Side-chain swaps in a minibinder against a DUF2531 protein

The binder covers a mixed surface on a DUF2531 domain-containing protein from Enterobacterales, where aromatic side chains from strands and a helix lie among loops carrying arginines and acidic residues. It is a 69-residue minibinder that meets this surface with two helices. Every structure and outcome here is a computed prediction, and no binding has been measured.

Target sequence: MKKRAILTIATIGYLSYLQLFASQNLPMPSAQAEPLINPHLGTLCKAAAAISFGRNFKIMQLDKVDEQGVAWVHYLRPSDHSRWAVRCRLQGDRVIWMSDNPDSSGRWRDGPEDEKLTWQIRNDKLTMKLTYPDGSGDEQTFRLE

Starting binder sequence: NNKSKKEKKEVMKYLDLANDDLMLAKMDLQKILKNYGGKLSQEMIEEIRKALRAIYAGMKSVQKAMKMV

A model of the two together, with the target as the first chain:
């Protein structure tokens, strides 16, 4: 009878070393602390959209404020019910916004050629000021609710 | 009277459309300066800035007209 036994030696130690290294539970610091979110951010975004698009504040709808401090606002254009949407974040006393419409591929509007939206809250009134690079602009006041 | 109110709604409709068309034109020109400004001649950049200033004034006037309706 002619049968050979073939011994196969499996190498198992290599991957176990990698698993032991990962299991040492090295603390991973948070990439960054969560930002404090201004409690008026939703209203500020509505106001920024209203003055930027020349629309009544009352038609602005807040969809959400996310964990990154971004507000999501839309309105339906009265003439044809098309949806117009923006995202907003705060940078000091400025509202920085981007278009959220598919055809206008959003970018944060924070460049020197972009309009500046500055806000101020006193008592129960929000003042939003829009300033274009040539110094022209607009200013509107809104009641806080 | 109801006929005057219908006419005001129609005027507001076209002011709405004009305002949005100006806004979109503004956004397009600003995107050109943002994405390509370093590759454009100074003469072209200045003409785009002139166009932007005209749009700012146009939007302000249209929005003012909307308040008068």
């Amino acid at each position: 009878m002619k049968k050979r036994a073939i011994l196969t030696i499996a190498t198992i130690g290599y991957l176990s070393y990698l698993q032991l290294f990962a299991s040492q539970n090295l603390p991973m610091p948070s990439a960054q602390a969560e930002p404090l979110i201004n409690p008026h951010l939703g209203t500020l975004c509505k106001a920024a959209a209203a003055i930027s698009f020349g629309r009544n504040f009352k038609i602005m709808q807040l969809d959400k404020v996310d964990e990154q401090g971004v507000a999501w606002v839309h309105y339906l254009r009265p003439s044809d019910h098309s949806r117009w949407a923006v995202r907003c974040r705060l940078q000091g006393d400025r509202v920085i916004w981007m278009s959220d419409n598919p055809d206008s591929s959003g970018r944060w509007r924070d460049g020197p050629e972009d309009e500046k939206l500055t806000w101020q809250i006193r008592n129960d009134k929000l003042t939003m000021k829009l300033t274009y690079p040539d110094g022209s602009g607009d200013e509107q006041t809104f009641r806080l609710e | 009277n109801n006929k005057s109110k219908k006419e005001k709604k129609e005027v507001m409709k076209y002011l709405d459309l004009a305002n949005d068309d100006l806004m979109l034109a503004k956004m397009d020109l600003q995107k050109i300066l943002k994405n390509y400004g370093g590759k454009l001649s100074q003469e072209m950049i200045e003409e785009i800035r002139k166009a932007l200033r005209a749009i700012y004034a146009g939007m302000k006037s249209v929005q003012k007209a909307m308040k008068m309706v």

Each mutant is made from, and compared with, the working design: the best sequence so far, initially the starting binder. All swaps are in the binder.

1. D20F replaces a helix 1 aspartate that forms salt bridges with target R55 and R77 and rests against W84. Predicted affinity is much lower, and the swap is dropped. The mutant has no reliable modelled placement on the target. A phenyl ring cannot pair with the arginines, and its bulk probably adds to the cost.

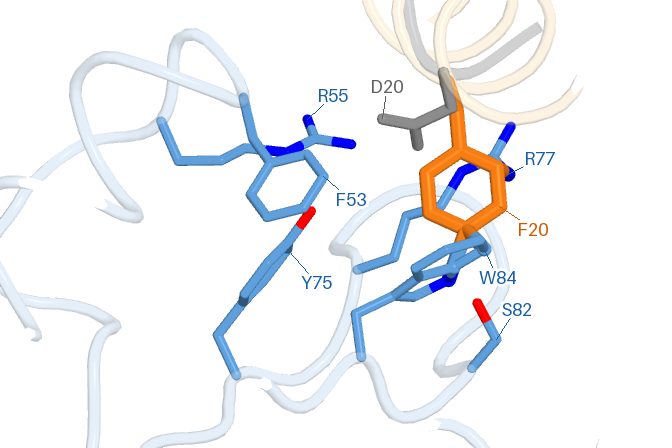
D20F with target F53, R55, Y75, R77 and W84; the old side chain is gray, the new one orange and target residues blue. Throughout, dashed lines are the polar contacts of just the one model drawn; a bond that most other predictions lack is treated as absent in the text.

2. Q63L alters a helix 2 glutamine lying against target G54. Predicted affinity is essentially unchanged, so Q63 stays. Leucine touches the same glycine, which suggests that this contact does not depend on the amide group.

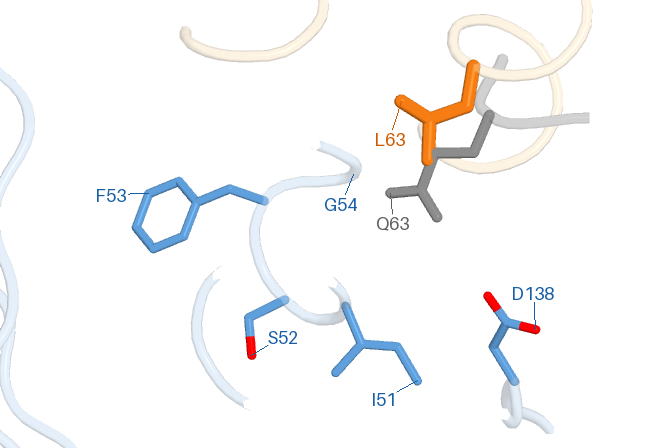
Q63L with target I51, S52, F53, G54 and D138.

3. R49H exchanges the helix 2 arginine that forms a salt bridge with target E113. The mutant is predicted to bind more weakly and is set aside. Its bound position is uncertain, but histidine, shorter and mostly uncharged, is probably a poor partner for the glutamate.

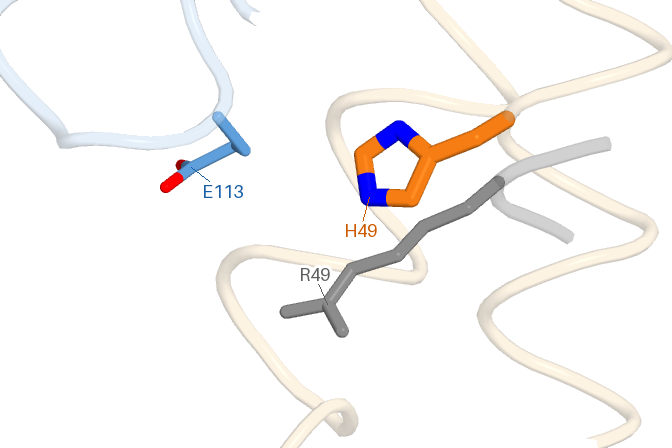
R49H beside target E113.

4. L33N puts asparagine in place of a helix 1 leucine that leans on target E113. Predicted affinity is lower, and L33 is retained. No dependable complex emerges. Leucine may cover the nonpolar stem of the glutamate in a way that a small polar side chain cannot.

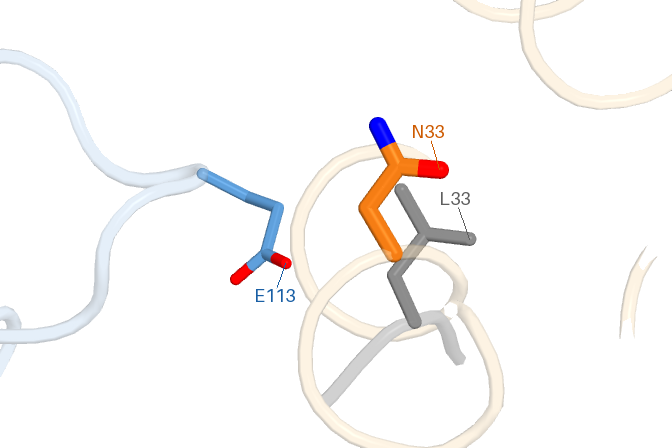
L33N beside target E113.

5. K26Y changes a helix 1 lysine that pairs with target E115 while sitting near the like charge of R109. This mutant is predicted to bind far more weakly and is discarded. Its contacts cannot be assigned with confidence. Losing the salt bridge and fitting in a large ring probably outweigh any relief from repulsion.

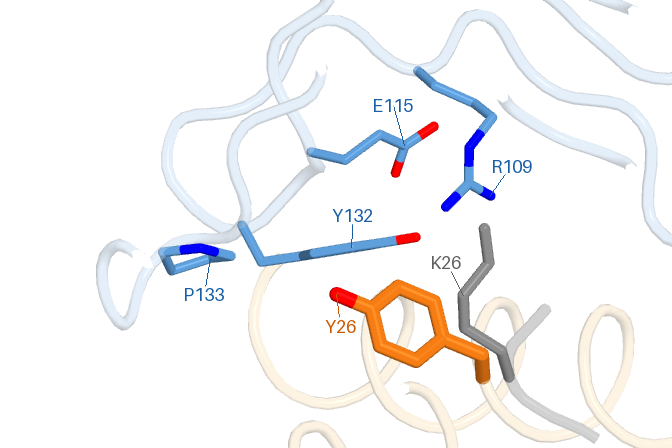
K26Y with target R109, E115, Y132 and P133.

6. R49P places proline at the helix 2 position where arginine pairs with target E113. Predicted affinity is much lower, so R49 remains. The model settles on no clear binding mode. Proline removes the charge and also lacks the backbone NH needed for helical hydrogen bonding, which may explain why it costs more than histidine.

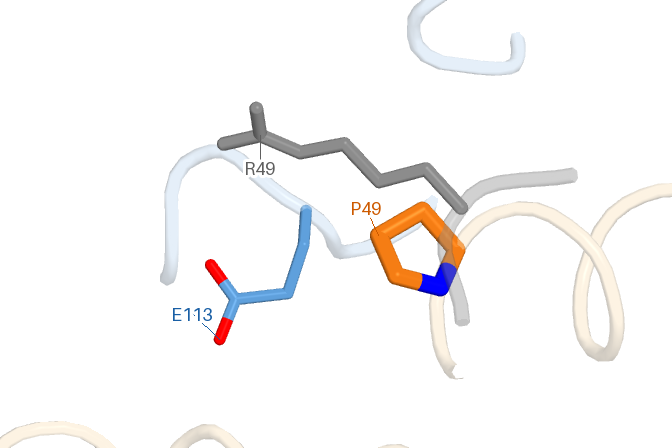
R49P beside target E113.

7. Q30D replaces a helix 1 glutamine that hydrogen-bonds to target R109, E115 and the backbone of E113. The result is a far lower predicted affinity, and Q30 is kept. The mutant cannot be placed reliably. Aspartate is shorter, has no side-chain hydrogen to donate and brings negative charge toward an acidic loop, all plausible penalties.

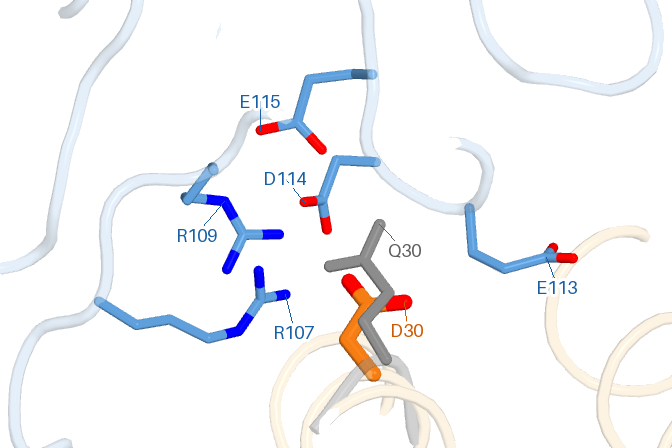
Q30D, laid onto the earlier design's pose, with target R107, R109, E113, D114 and E115.

8. L33K substitutes lysine for the helix 1 leucine resting on target E113. The mutant is predicted to bind much more weakly and is not carried forward. Although lysine could in principle pair with E113, there is no trustworthy complex to show it. Together with L33N, this suggests a preference for a nonpolar side chain, even beside an acid.

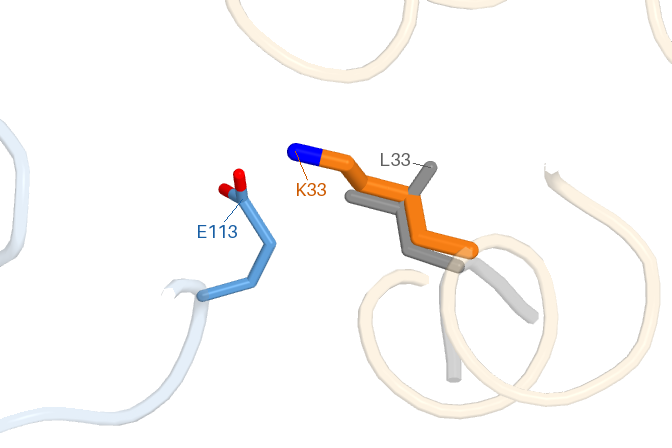
L33K beside target E113.

9. Q30H/K67N changes both the glutamine bonded to target R109, E113 and E115 and a helix 2 lysine that only grazes target D138 and Q140. Predicted affinity is much lower, and neither swap is kept. The bound arrangement is unresolved. Disruption of the glutamine's hydrogen bonds is a plausible cause, but neither swap is tested alone.

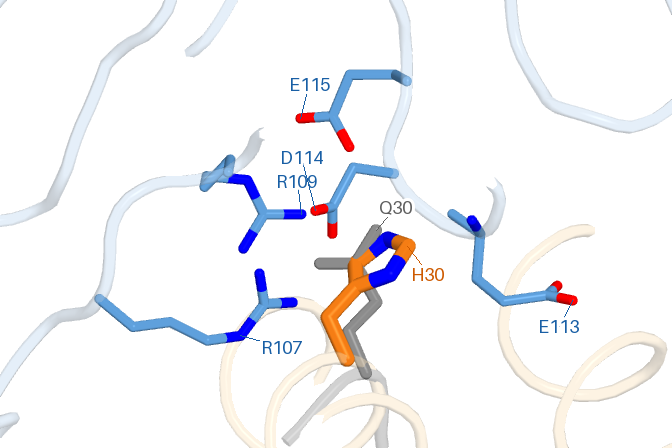
Q30H with target R107, R109, E113, D114 and E115.

10. L17Y replaces a helix 1 leucine in marginal contact with target R77 and S79. Predicted affinity is higher, and this mutant becomes the working design. Y17 lies against R77, probably because the longer aromatic side chain reaches the arginine and offers it a broad, flat surface.

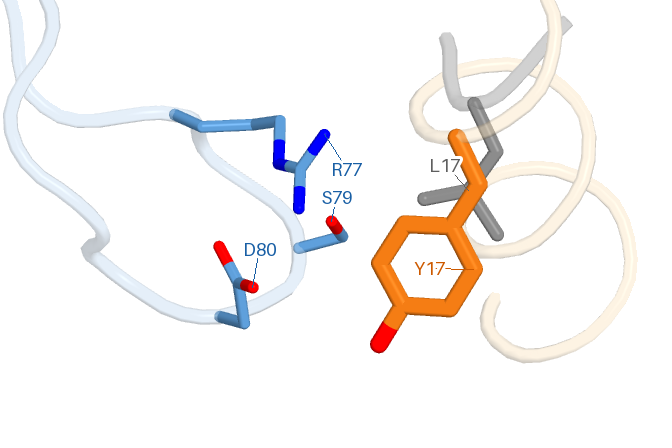
L17Y with target R77, S79 and D80.

11. K34Y exchanges a helix 1 lysine that lies alongside target R107. The mutant is predicted to bind more tightly, so Y34 joins Y17 in the working design. The tyrosine keeps the R107 contact, reaches target G111 and hydrogen-bonds to D110. These additions, and the removal of a positive charge beside an arginine, probably account for the gain.

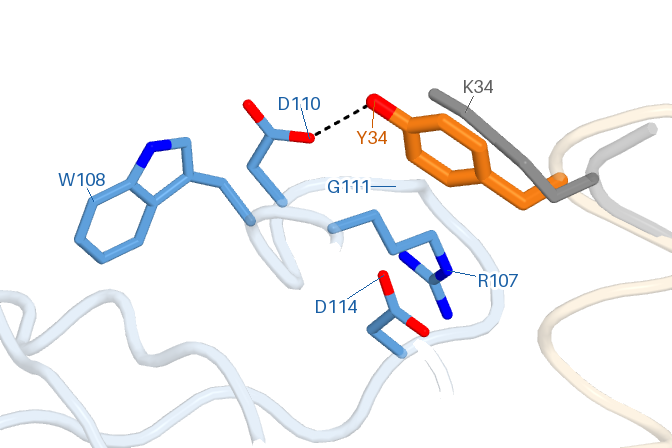
K34Y with target R107, W108, D110, G111 and D114.

12. D16E/M23I alters two helix 1 residues. In the working design, D16 forms a salt bridge with target R55, touches R77 and S79, and hydrogen-bonds to the side chain and backbone of S79. Binder M23 contacts target S52, F53 and W97. Predicted affinity is higher, and both swaps are adopted. E16 preserves the salt bridge and hydrogen bonds and now also lies against R55, while I23 touches only F53. Elsewhere, binder K26 gains contact with target Y132, and binder K60 loses its hydrogen bond to the target G137 backbone. Glutamate's longer reach may help, but neither swap can be credited separately.

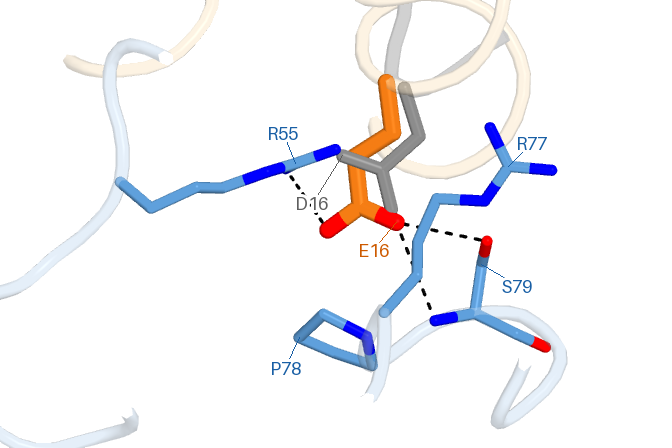
D16E with target R55, R77, P78 and S79.

13. K26V replaces the lysine that pairs with target E115, sits near R109 and now touches Y132. With valine, the binder is predicted to bind more weakly, and K26 stays. V26 makes no persistent target contact, although binder M27 picks up target F53. As with K26Y, the missing salt bridge is a likely cause.

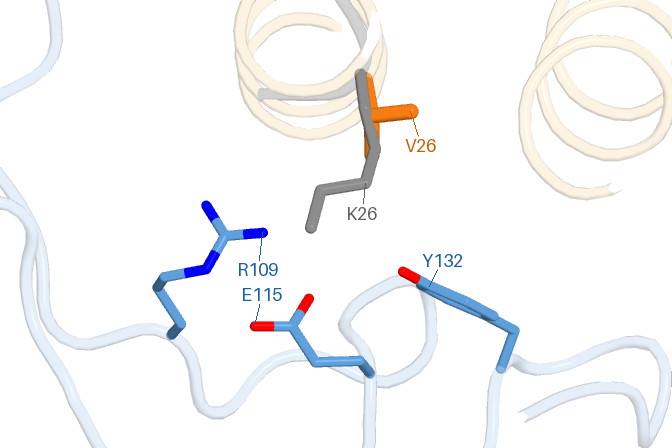
K26V with target R109, E115 and Y132.

14. Q42E adds a negative charge at a helix 2 position with no lasting contact with the target. Predicted affinity is about the same, and the working design keeps Q42. The glutamate also stays clear of the target, presumably too distant to matter.

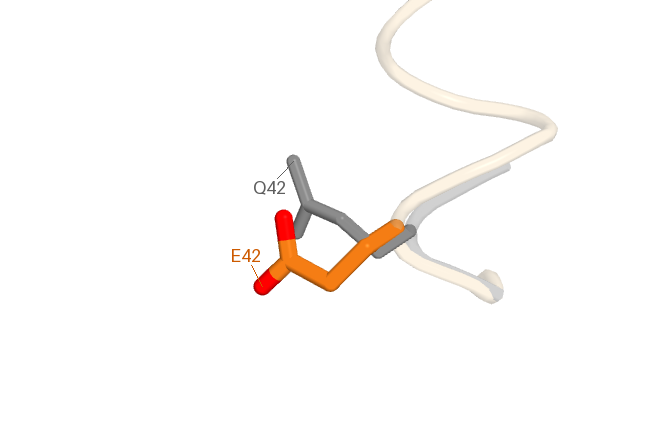
Q42E, with no target residue near enough to be drawn.

15. E16Y changes the glutamate that pairs with target R55, lies against R55 and R77, and hydrogen-bonds to S79. Predicted affinity is lower, so E16 is retained. Y16 merely rests on R55. Binder Y17 gains packing and a hydrogen bond with S79, but binder K26 and Q63 lose touch with target Y132 and G54, respectively. Since both aspartate and glutamate form the salt bridge, this position appears to favor an acid.

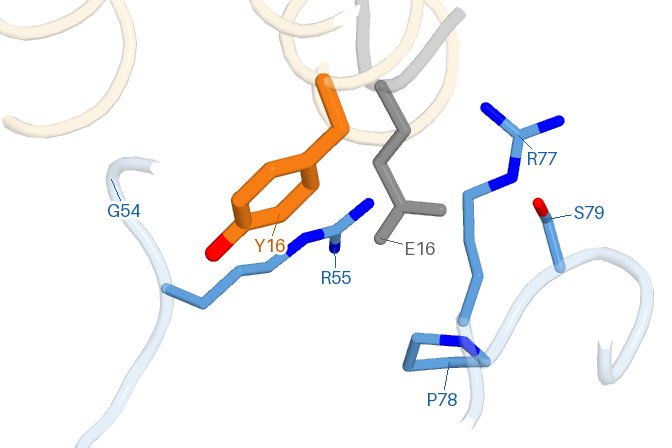
E16Y with target G54, R55, R77, P78 and S79.

16. K26R puts arginine in place of the lysine that pairs with target E115 and touches Y132, close to R109. The mutant is predicted to bind about as tightly, and K26 remains. R26 keeps these interactions and adds a hydrogen bond to Y132, with no evident benefit. Across the swaps at this position, a long, positively charged side chain seems to be what counts.

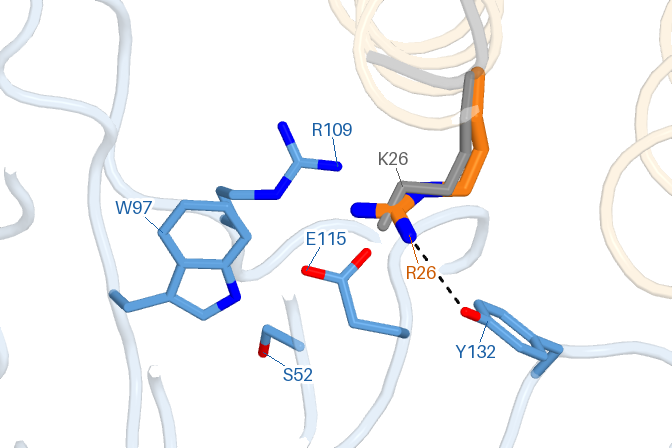
K26R with target S52, W97, R109, E115 and Y132.

17. K31D reverses the charge of a helix 1 lysine that hydrogen-bonds to the backbone of target S105. Predicted affinity is higher, and the swap enters the working design. D31 hydrogen-bonds to S105 and forms salt bridges with target R107 and R109. Binder M27 now lies against R109 and hydrogen-bonds to it through its own backbone, while binder K26 is no longer close to R109 or touching target Y132. The acid probably suits this basic loop and may hold R109 in a more favorable position.

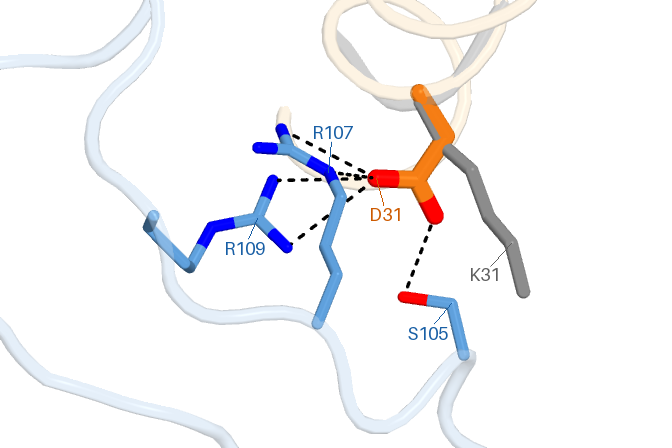
K31D with target S105, R107 and R109.

The best design overall is mutant 17, which carries D16E/L17Y/M23I/K31D/K34Y. It is predicted to bind much more tightly than the starting binder, and its interface is modelled with confidence.

Final binder sequence: NNKSKKEKKEVMKYLEYANDDLILAKMDLQDILYNYGGKLSQEMIEEIRKALRAIYAGMKSVQKAMKMV

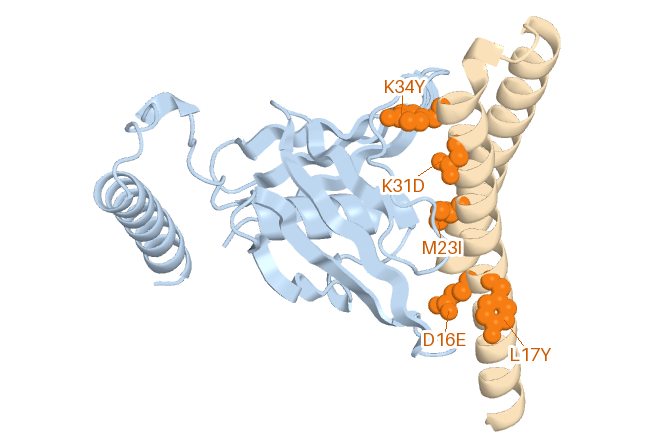
The whole final complex, with the target pale blue, the binder pale orange and side chains that differ from the start as orange spheres.

Against this target, the predictions favor a binder that matches charge locally, mostly through helix 1. Acids suit binder positions 16 and 20, facing target R55 and R77, and position 31, facing target R107 and R109. Long basic side chains suit the target's acidic loop: lysine or arginine at 26 for E115, and arginine at 49 for E113. Glutamine at 30 can both donate and accept hydrogen bonds where these charges meet, and tyrosines at 17 and 34 lie against target arginines.

Nonpolar side chains complete the modelled interface, with binder I23, L24 and M27 on target F53, W84 and W97, respectively, and binder L33 on target E113. Of these, only position 33 is tested alone. Binder positions 42 and 63 tolerate the swaps tried. The predictions disfavor aromatic rings in place of the charged residues at 16, 20 and 26, loss of the positive charge at 26 or 49, aspartate at 30, polar or charged replacements at 33, and proline within helix 2.